A phenylalanine on a helix of the target, a viral AP2 domain protein, lay at the heart of the site addressed by this nanobody. Tyrosines and glutamates surrounded it, and a strand ran alongside. All structures and outcomes were computed rather than measured, with effects on binding inferred from models of each complex.

Target sequence: MSKLNEEHRNKISQSKMKHNGSNKHPKEYSAWKSMRNRCNNPNYHSYHRYGGRGIKVCDRWNDFNNFIEDIGTAPDKNYQLDRIDNNDDYKPNNCRWVTPKENANNRKKYNSKSGYTGVYFRKSKQKYEVNVAIDRKYKHIGVYKTLKEAVNARKEFIINYNKEYGTSLKYEEFVE

Starting nanobody: EVQLVESGGGLVQAGGSLRLSCVASGIPFGKSFLAWYRQPPGNERDWVATIFPSFKKAADSVKGRFTVSRDNAKNTLYLQMNSLEPEDTATYYCWDFFNDIWGQGTLVTVSS

Computed backbone of the complex, before any changes:
């Protein structure tokens, strides 16, 4: 009887906390819902750029209060949720609040994660941009029409670069 | 002092050919990593071709028409441009990857 009453009180408390979260932090709650839709809802308009690429939300952020606890509130209503590494999941050490200017600059450069390191689809050109990290600098090495061409071009570049300059840069094989 | 000097630009009719040169000084040319970029009027620089001793690659938009090459004896990078189209009109730049140095550019104008 007392255990059942405690469970009932806990359900009420959790319901109140859920409502308070959306009322107290409407911007953050909207960002949190959108993030979960992008990753978990196949019918969401941008799913293919997030969940469809294998981008996930950490389990801890199934609870909105944990989300707020981990990354805090946005400095003002103009800030947007962003991933530091666009190839990694939504999680405490990979997320931050950014201005629309910062977010737009990232989107101008990359429109989607291709699933391959250093290969990104650039919407403005409708082509795949290929980059390699060399000496802690991100170097542009070409633009290609298809993902297969881009991944193979990156592999070809790295094999020849390693042979020529005695380095050991890593590359990935294209998988059909 | 690293310097890159482009030359060979000019006015040419569509279907014509030009060879651009980039003379490099102050670098170990035999191991150099060089590229051609172009900047059409009012647009950003676009990659054209890349070369280092054991590797060369051209952008799809110019593949089969443009050939990048080098002459180590003359410390010179070349871009042979054939079957020129008005869309190839741009200022062409050479770039040294390791020193991150650009030449001043040479203007190519392709008339219809």

Residues are numbered sequentially along each chain, not by an antibody scheme. In the starting design, which served as the first baseline, binder Phe33 (CDR1), Phe52 and Phe55 (CDR2) gathered around that phenylalanine, target Phe157.

## Variant 1: CDR2 and CDR3

Ser54Met + Phe55Met + Phe98Gly greatly reduced predicted binding. In the baseline, Ser54 hydrogen-bonded to target Glu164, Phe55 lay against target Glu156, Phe157 and Asn160, and Phe98 met target Tyr161 and Tyr165. The variant could not be placed reliably. Losing two rings and a hydroxyl probably stripped away too much interface, although no single edit could be blamed.

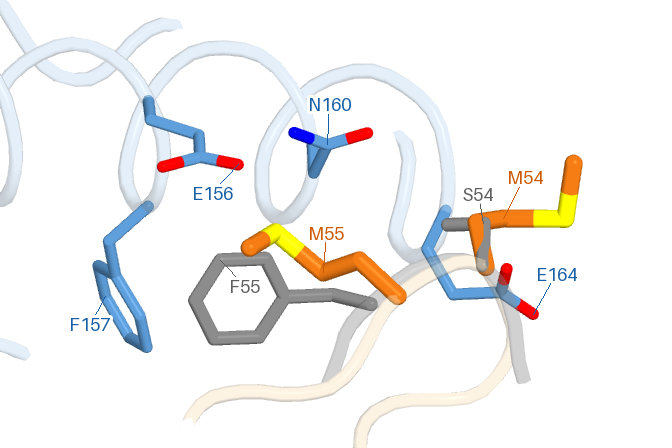
Phe55Met and Ser54Met are overlaid on the baseline pose near target Glu156, Phe157, Asn160 and Glu164, with old side chains gray, new ones orange and target residues blue. Each close-up shows one of several predicted models, with close polar atoms joined by dashes; a bond that most other predictions lack is treated as absent in the text.

## Variant 2: CDR1 and CDR2

Lys31Arg + Pro53Val + Lys56Ile was predicted to bind more tightly and became the baseline. Arg31 kept the lysine's salt bridge to target Glu164 and its hydrogen bonds, while adding packing against target Glu164 and Tyr165. Val53 touched Glu164 as proline had, and position 56 remained without steady contact.

The pose also shifted. Binder Tyr37 gained a hydrogen bond to target His140, Trp47 reached target Val143, Phe33 exchanged target Tyr161 for Ile141, and Ser54 lost its bonds to Glu164. The benefit could not be assigned to one edit.

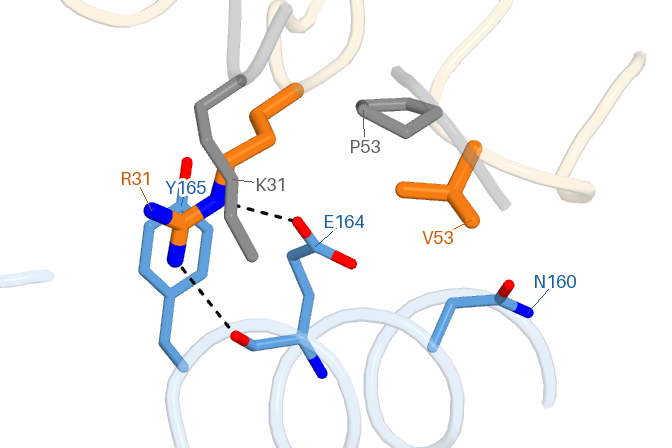
Lys31Arg and Pro53Val are shown with target Asn160, Glu164 and Tyr165.

## Variant 3: two small residues

Predicted binding improved with Gly30Ser + Ser54Ala, and both edits were carried forward. Position 30 in CDR1 made no lasting contact before or after. In CDR2, Ser54 had hydrogen-bonded to target Asn160, whereas Ala54 only grazed that residue and Glu156. These contacts did not explain the gain.

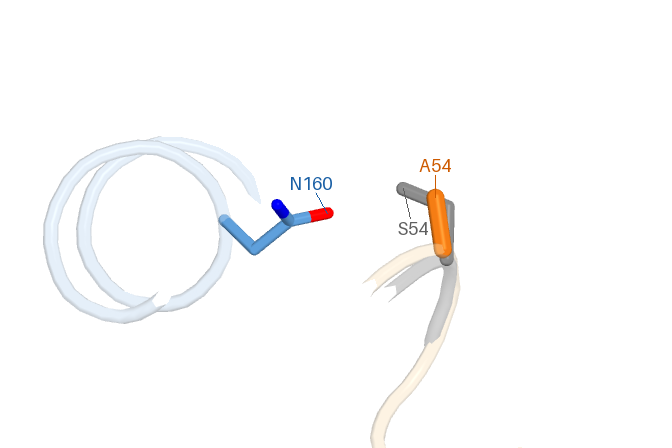
Ser54Ala is shown beside target Asn160.

## Variant 4: position 57

Lys57Met was predicted to bind far more weakly. This CDR2 lysine had rested against target Tyr144 and formed a salt bridge with target Glu156. Methionine offers a similar length without the charge, so the absence of a dependable model suggested that the ion pair helped anchor the binder.

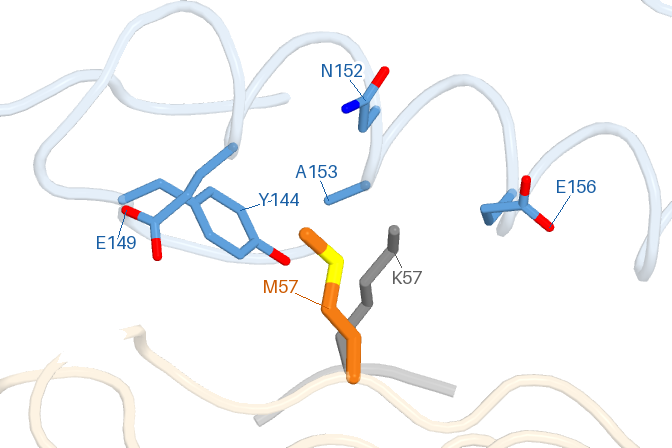
Lys57Met is shown among target Tyr144, Glu149, Ala153 and Glu156.

## Variant 5: position 52

With Phe52Arg, predicted binding fell sharply. The CDR2 ring had contacted target Phe157, Asn160, Tyr161, Glu164 and Tyr165, and its replacement left the binding mode uncertain. Despite the nearby glutamate, this largely aromatic surface probably could not compensate for burying a charged group.

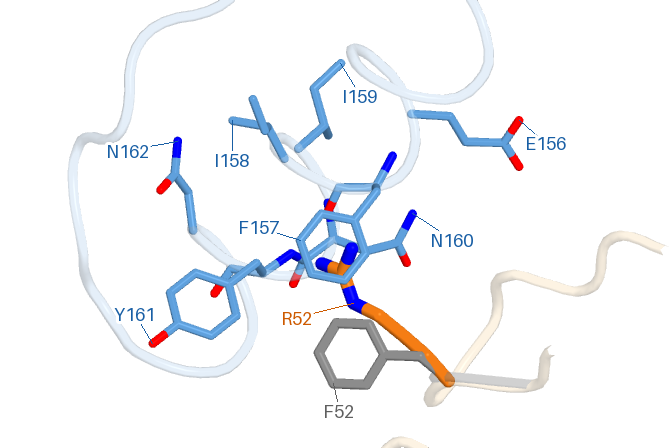
Phe52Arg is overlaid on the baseline pose near target Phe157, Asn160 and Tyr161.

## Variant 6: position 55

Phe55Ile greatly reduced predicted binding. In the baseline, this CDR2 ring covered target Ala153, Glu156 and Phe157, but the variant found no convincing placement. Hydrophobicity alone appeared insufficient, perhaps because the shorter, branched isoleucine could not span the same stretch of helix.

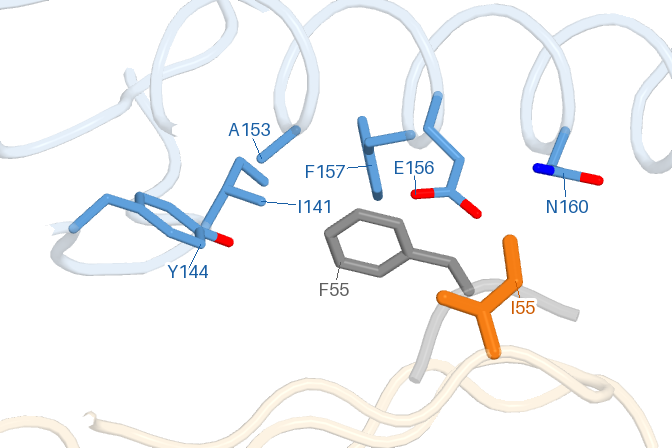
Phe55Ile is shown with target Ile141, Ala153, Glu156 and Phe157.

## Variant 7: positions 33 and 98

The pair Phe33Leu + Phe98Tyr was predicted to bind much more weakly. Leu33 retained target Phe157 but lost Ile141. In CDR3, Tyr98 left target Tyr161 and Tyr165 and merely brushed Asp135 and Lys137. The added hydroxyl may have fitted poorly beside the tyrosines, but its effect could not be separated from that of the smaller residue at 33.

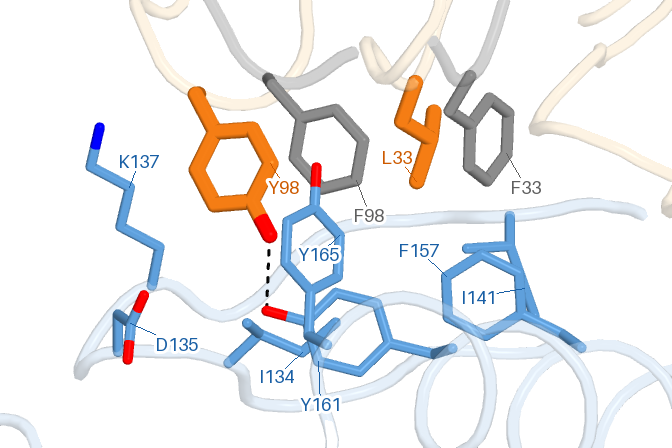
Phe98Tyr and Phe33Leu are shown with target Asp135, Lys137, Ile141, Phe157, Tyr161 and Tyr165.

## Variant 8: positions 55 and 97

Predicted binding dropped steeply with Phe55Val + Phe97Gln, and no trustworthy complex emerged. Phe55 had covered the target helix, while Phe97 in CDR3 had leaned on target Ile134 and Lys139 and bonded to the latter through its backbone. Given the isoleucine result, valine at 55 might alone have explained the loss, leaving the glutamine's effect unknown.

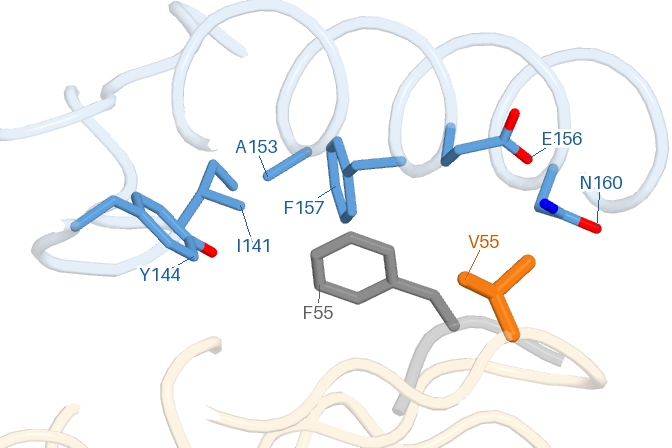
Phe55Val is shown with target Ile141, Ala153, Glu156 and Phe157.

## Variant 9: two CDR1 positions

Arg31Ser + Phe33Ile left predicted binding essentially unchanged, and the baseline was retained. Ser31 lost the salt bridge but still touched target Glu164 and kept its backbone hydrogen bond to target Tyr165. Ile33 held target Phe157 and traded Ile141 for Tyr161. Elsewhere, binder Phe97 reached Phe157 and Val53 parted from Glu164. Gains and losses may have cancelled.

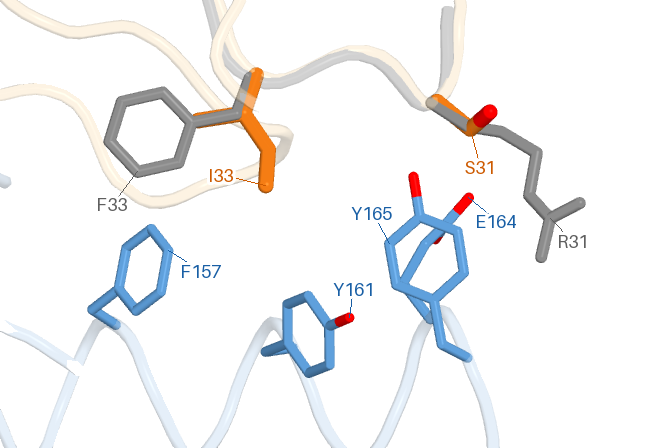
Arg31Ser and Phe33Ile are shown near target Phe157, Tyr161, Glu164 and Tyr165, with the old binder overlaid on the new pose.

## Variant 10: position 52

Phe52Leu was predicted to bind far more weakly. Leucine preserved contact with target Phe157 and Tyr161 but no longer reached Asn160, Glu164 or Tyr165. Binder Arg31 also lost its packing against Tyr165, although Phe55 picked up Asn160. Together with the arginine result, this suggested a need for a broad, nonpolar ring.

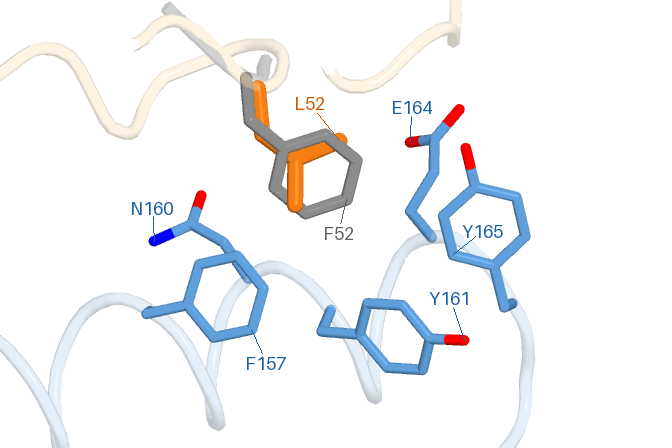
Phe52Leu is shown with target Phe157, Asn160, Tyr161, Glu164 and Tyr165.

## Variant 11: position 98

Phe98Leu made little difference to predicted binding and was not adopted. Leucine stayed against target Tyr165 while giving up Tyr161. Unlike position 52, this CDR3 position apparently managed with a smaller hydrophobic side chain.

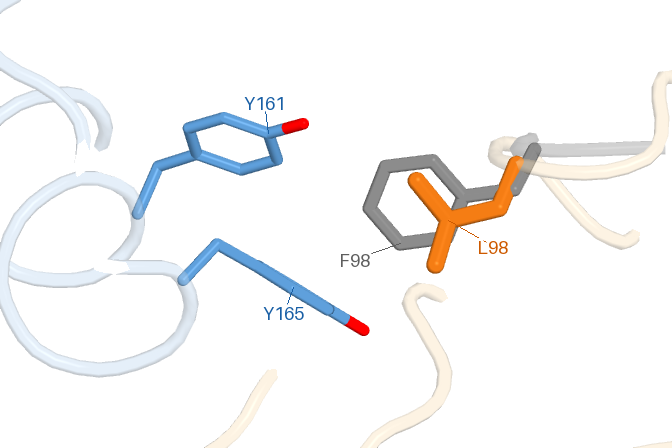
Phe98Leu is shown beside target Tyr161 and Tyr165.

## Variant 12: position 97

Phe97Gly was predicted to bind far more tightly and became the baseline. Glycine gave up the ring's contacts with target Ile134 and Lys139 but kept the backbone hydrogen bond to Lys139. That lysine now also bonded to the backbone of binder Phe98 and touched Phe33. Binder Phe55 gained target Ile141, while Phe52 lost target Glu164. Removing bulk, or adding backbone flexibility, plausibly let CDR3 settle more closely along the target strand.

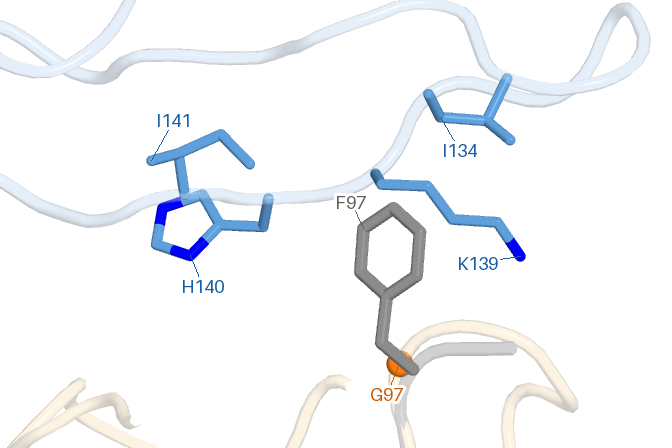
Phe97Gly is shown with target Ile134, Lys139, His140 and Ile141.

## Variant 13: position 31

Arg31Phe reduced predicted binding. The CDR1 phenylalanine still touched target Glu164 and kept the backbone bond to target Tyr165, but lost the salt bridge and hydrogen bond to the former and the packing against the latter. Serine had shed the same contacts without penalty in variant 9, so these losses were an incomplete explanation. A bulky nonpolar ring beside a carboxylate, or the different surrounding sequence, may have mattered.

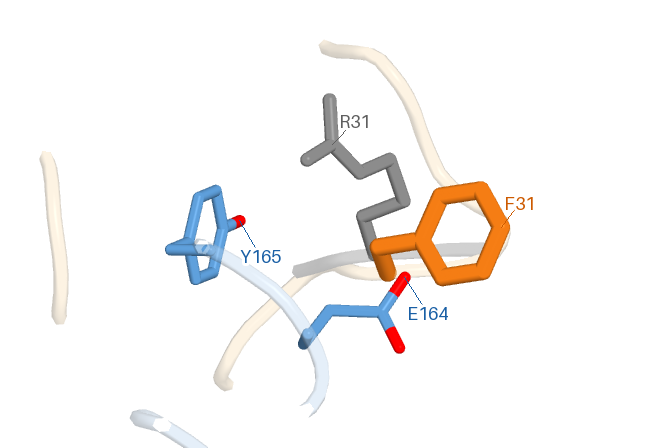
Arg31Phe is shown beside target Glu164 and Tyr165.

## Variant 14: position 33

A large reduction in predicted binding followed Phe33Val. The CDR1 ring had linked target Lys139 and Ile141 on the strand with Phe157 on the helix, and the variant had no well-defined pose. Valine was probably too small, since the slightly larger isoleucine had been tolerated, albeit alongside Arg31Ser and with Phe97 still present.

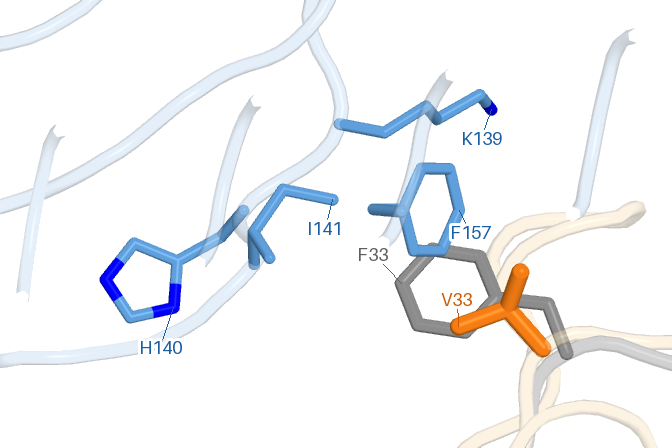
Phe33Val is overlaid on the baseline pose near target Lys139, His140, Ile141 and Phe157.

## Variant 15: position 53

Predicted binding was about the same with Val53Ala, which was not retained. The CDR2 residue's contact moved from target Glu164 to Asn160, binder Phe52 regained Glu164, and Phe55 lost target Ile141. The interface seemed to absorb the smaller side chain through minor repacking.

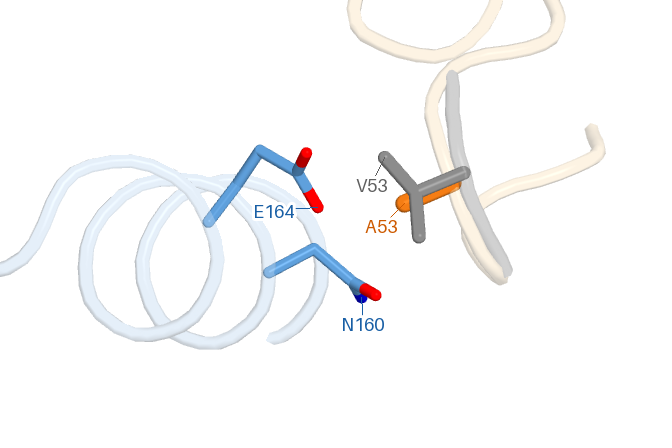
Val53Ala is shown with target Asn160 and Glu164.

## Variant 16: position 54

Ala54Asn left predicted binding effectively unaltered, and the baseline stood. Both residues hydrogen-bonded to target Asn160 through the CDR2 backbone, which may explain why adding a side-chain amide brought no advantage.

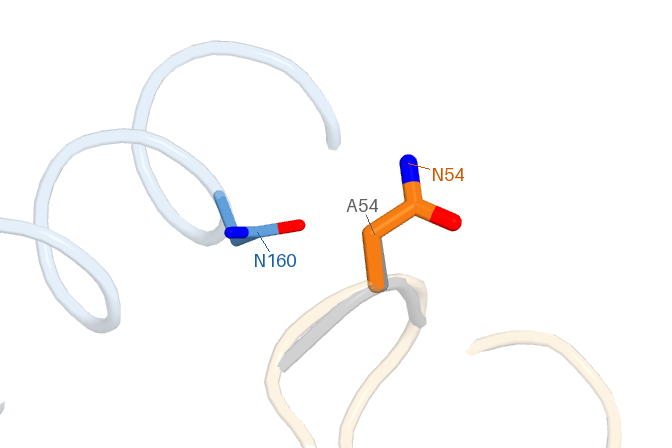
Ala54Asn is shown beside target Asn160.

## The resulting design and the site's preferences

The best design overall was variant 12, which carried Gly30Ser + Lys31Arg + Pro53Val + Ser54Ala + Lys56Ile + Phe97Gly and was predicted to bind far more tightly than the start.

Final nanobody: EVQLVESGGGLVQAGGSLRLSCVASGIPFSRSFLAWYRQPPGNERDWVATIFVAFIKAADSVKGRFTVSRDNAKNTLYLQMNSLEPEDTATYYCWDGFNDIWGQGTLVTVSS

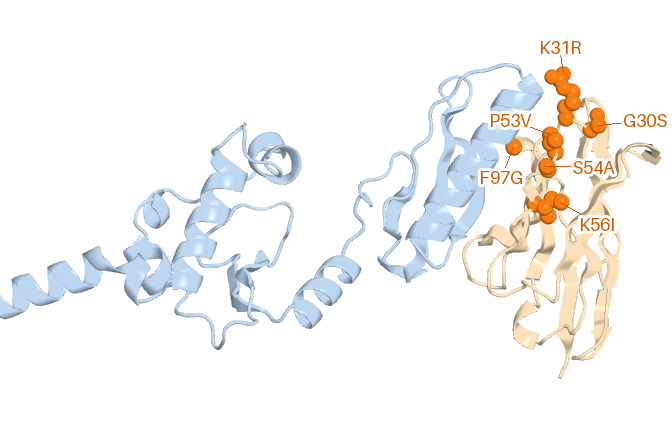
The final complex is shown with the target pale blue, the binder pale orange and side chains that differ from the start as orange spheres.

The predictions favored an aromatic core of binder Phe33, Phe52 and Phe55 around target Phe157, flanked by positive charges: Lys57 against target Glu156 and, less strictly, Arg31 against target Glu164. Framework contacts were present but never tested. Binder Tyr37 and Trp47 lay along the strand bearing target His140, and Glu44 and Asp46 formed salt bridges with target Lys125.

In CDR3, the models preferred glycine to phenylalanine at 97, with backbone bonds to target Lys139, and accepted phenylalanine or leucine at 98. They also tolerated valine or alanine at 53 and alanine or asparagine at 54. The edits to avoid, on these predictions, were replacing the rings at 52 or 55, shrinking 33 to valine, removing the charge at 57, and placing phenylalanine at 31.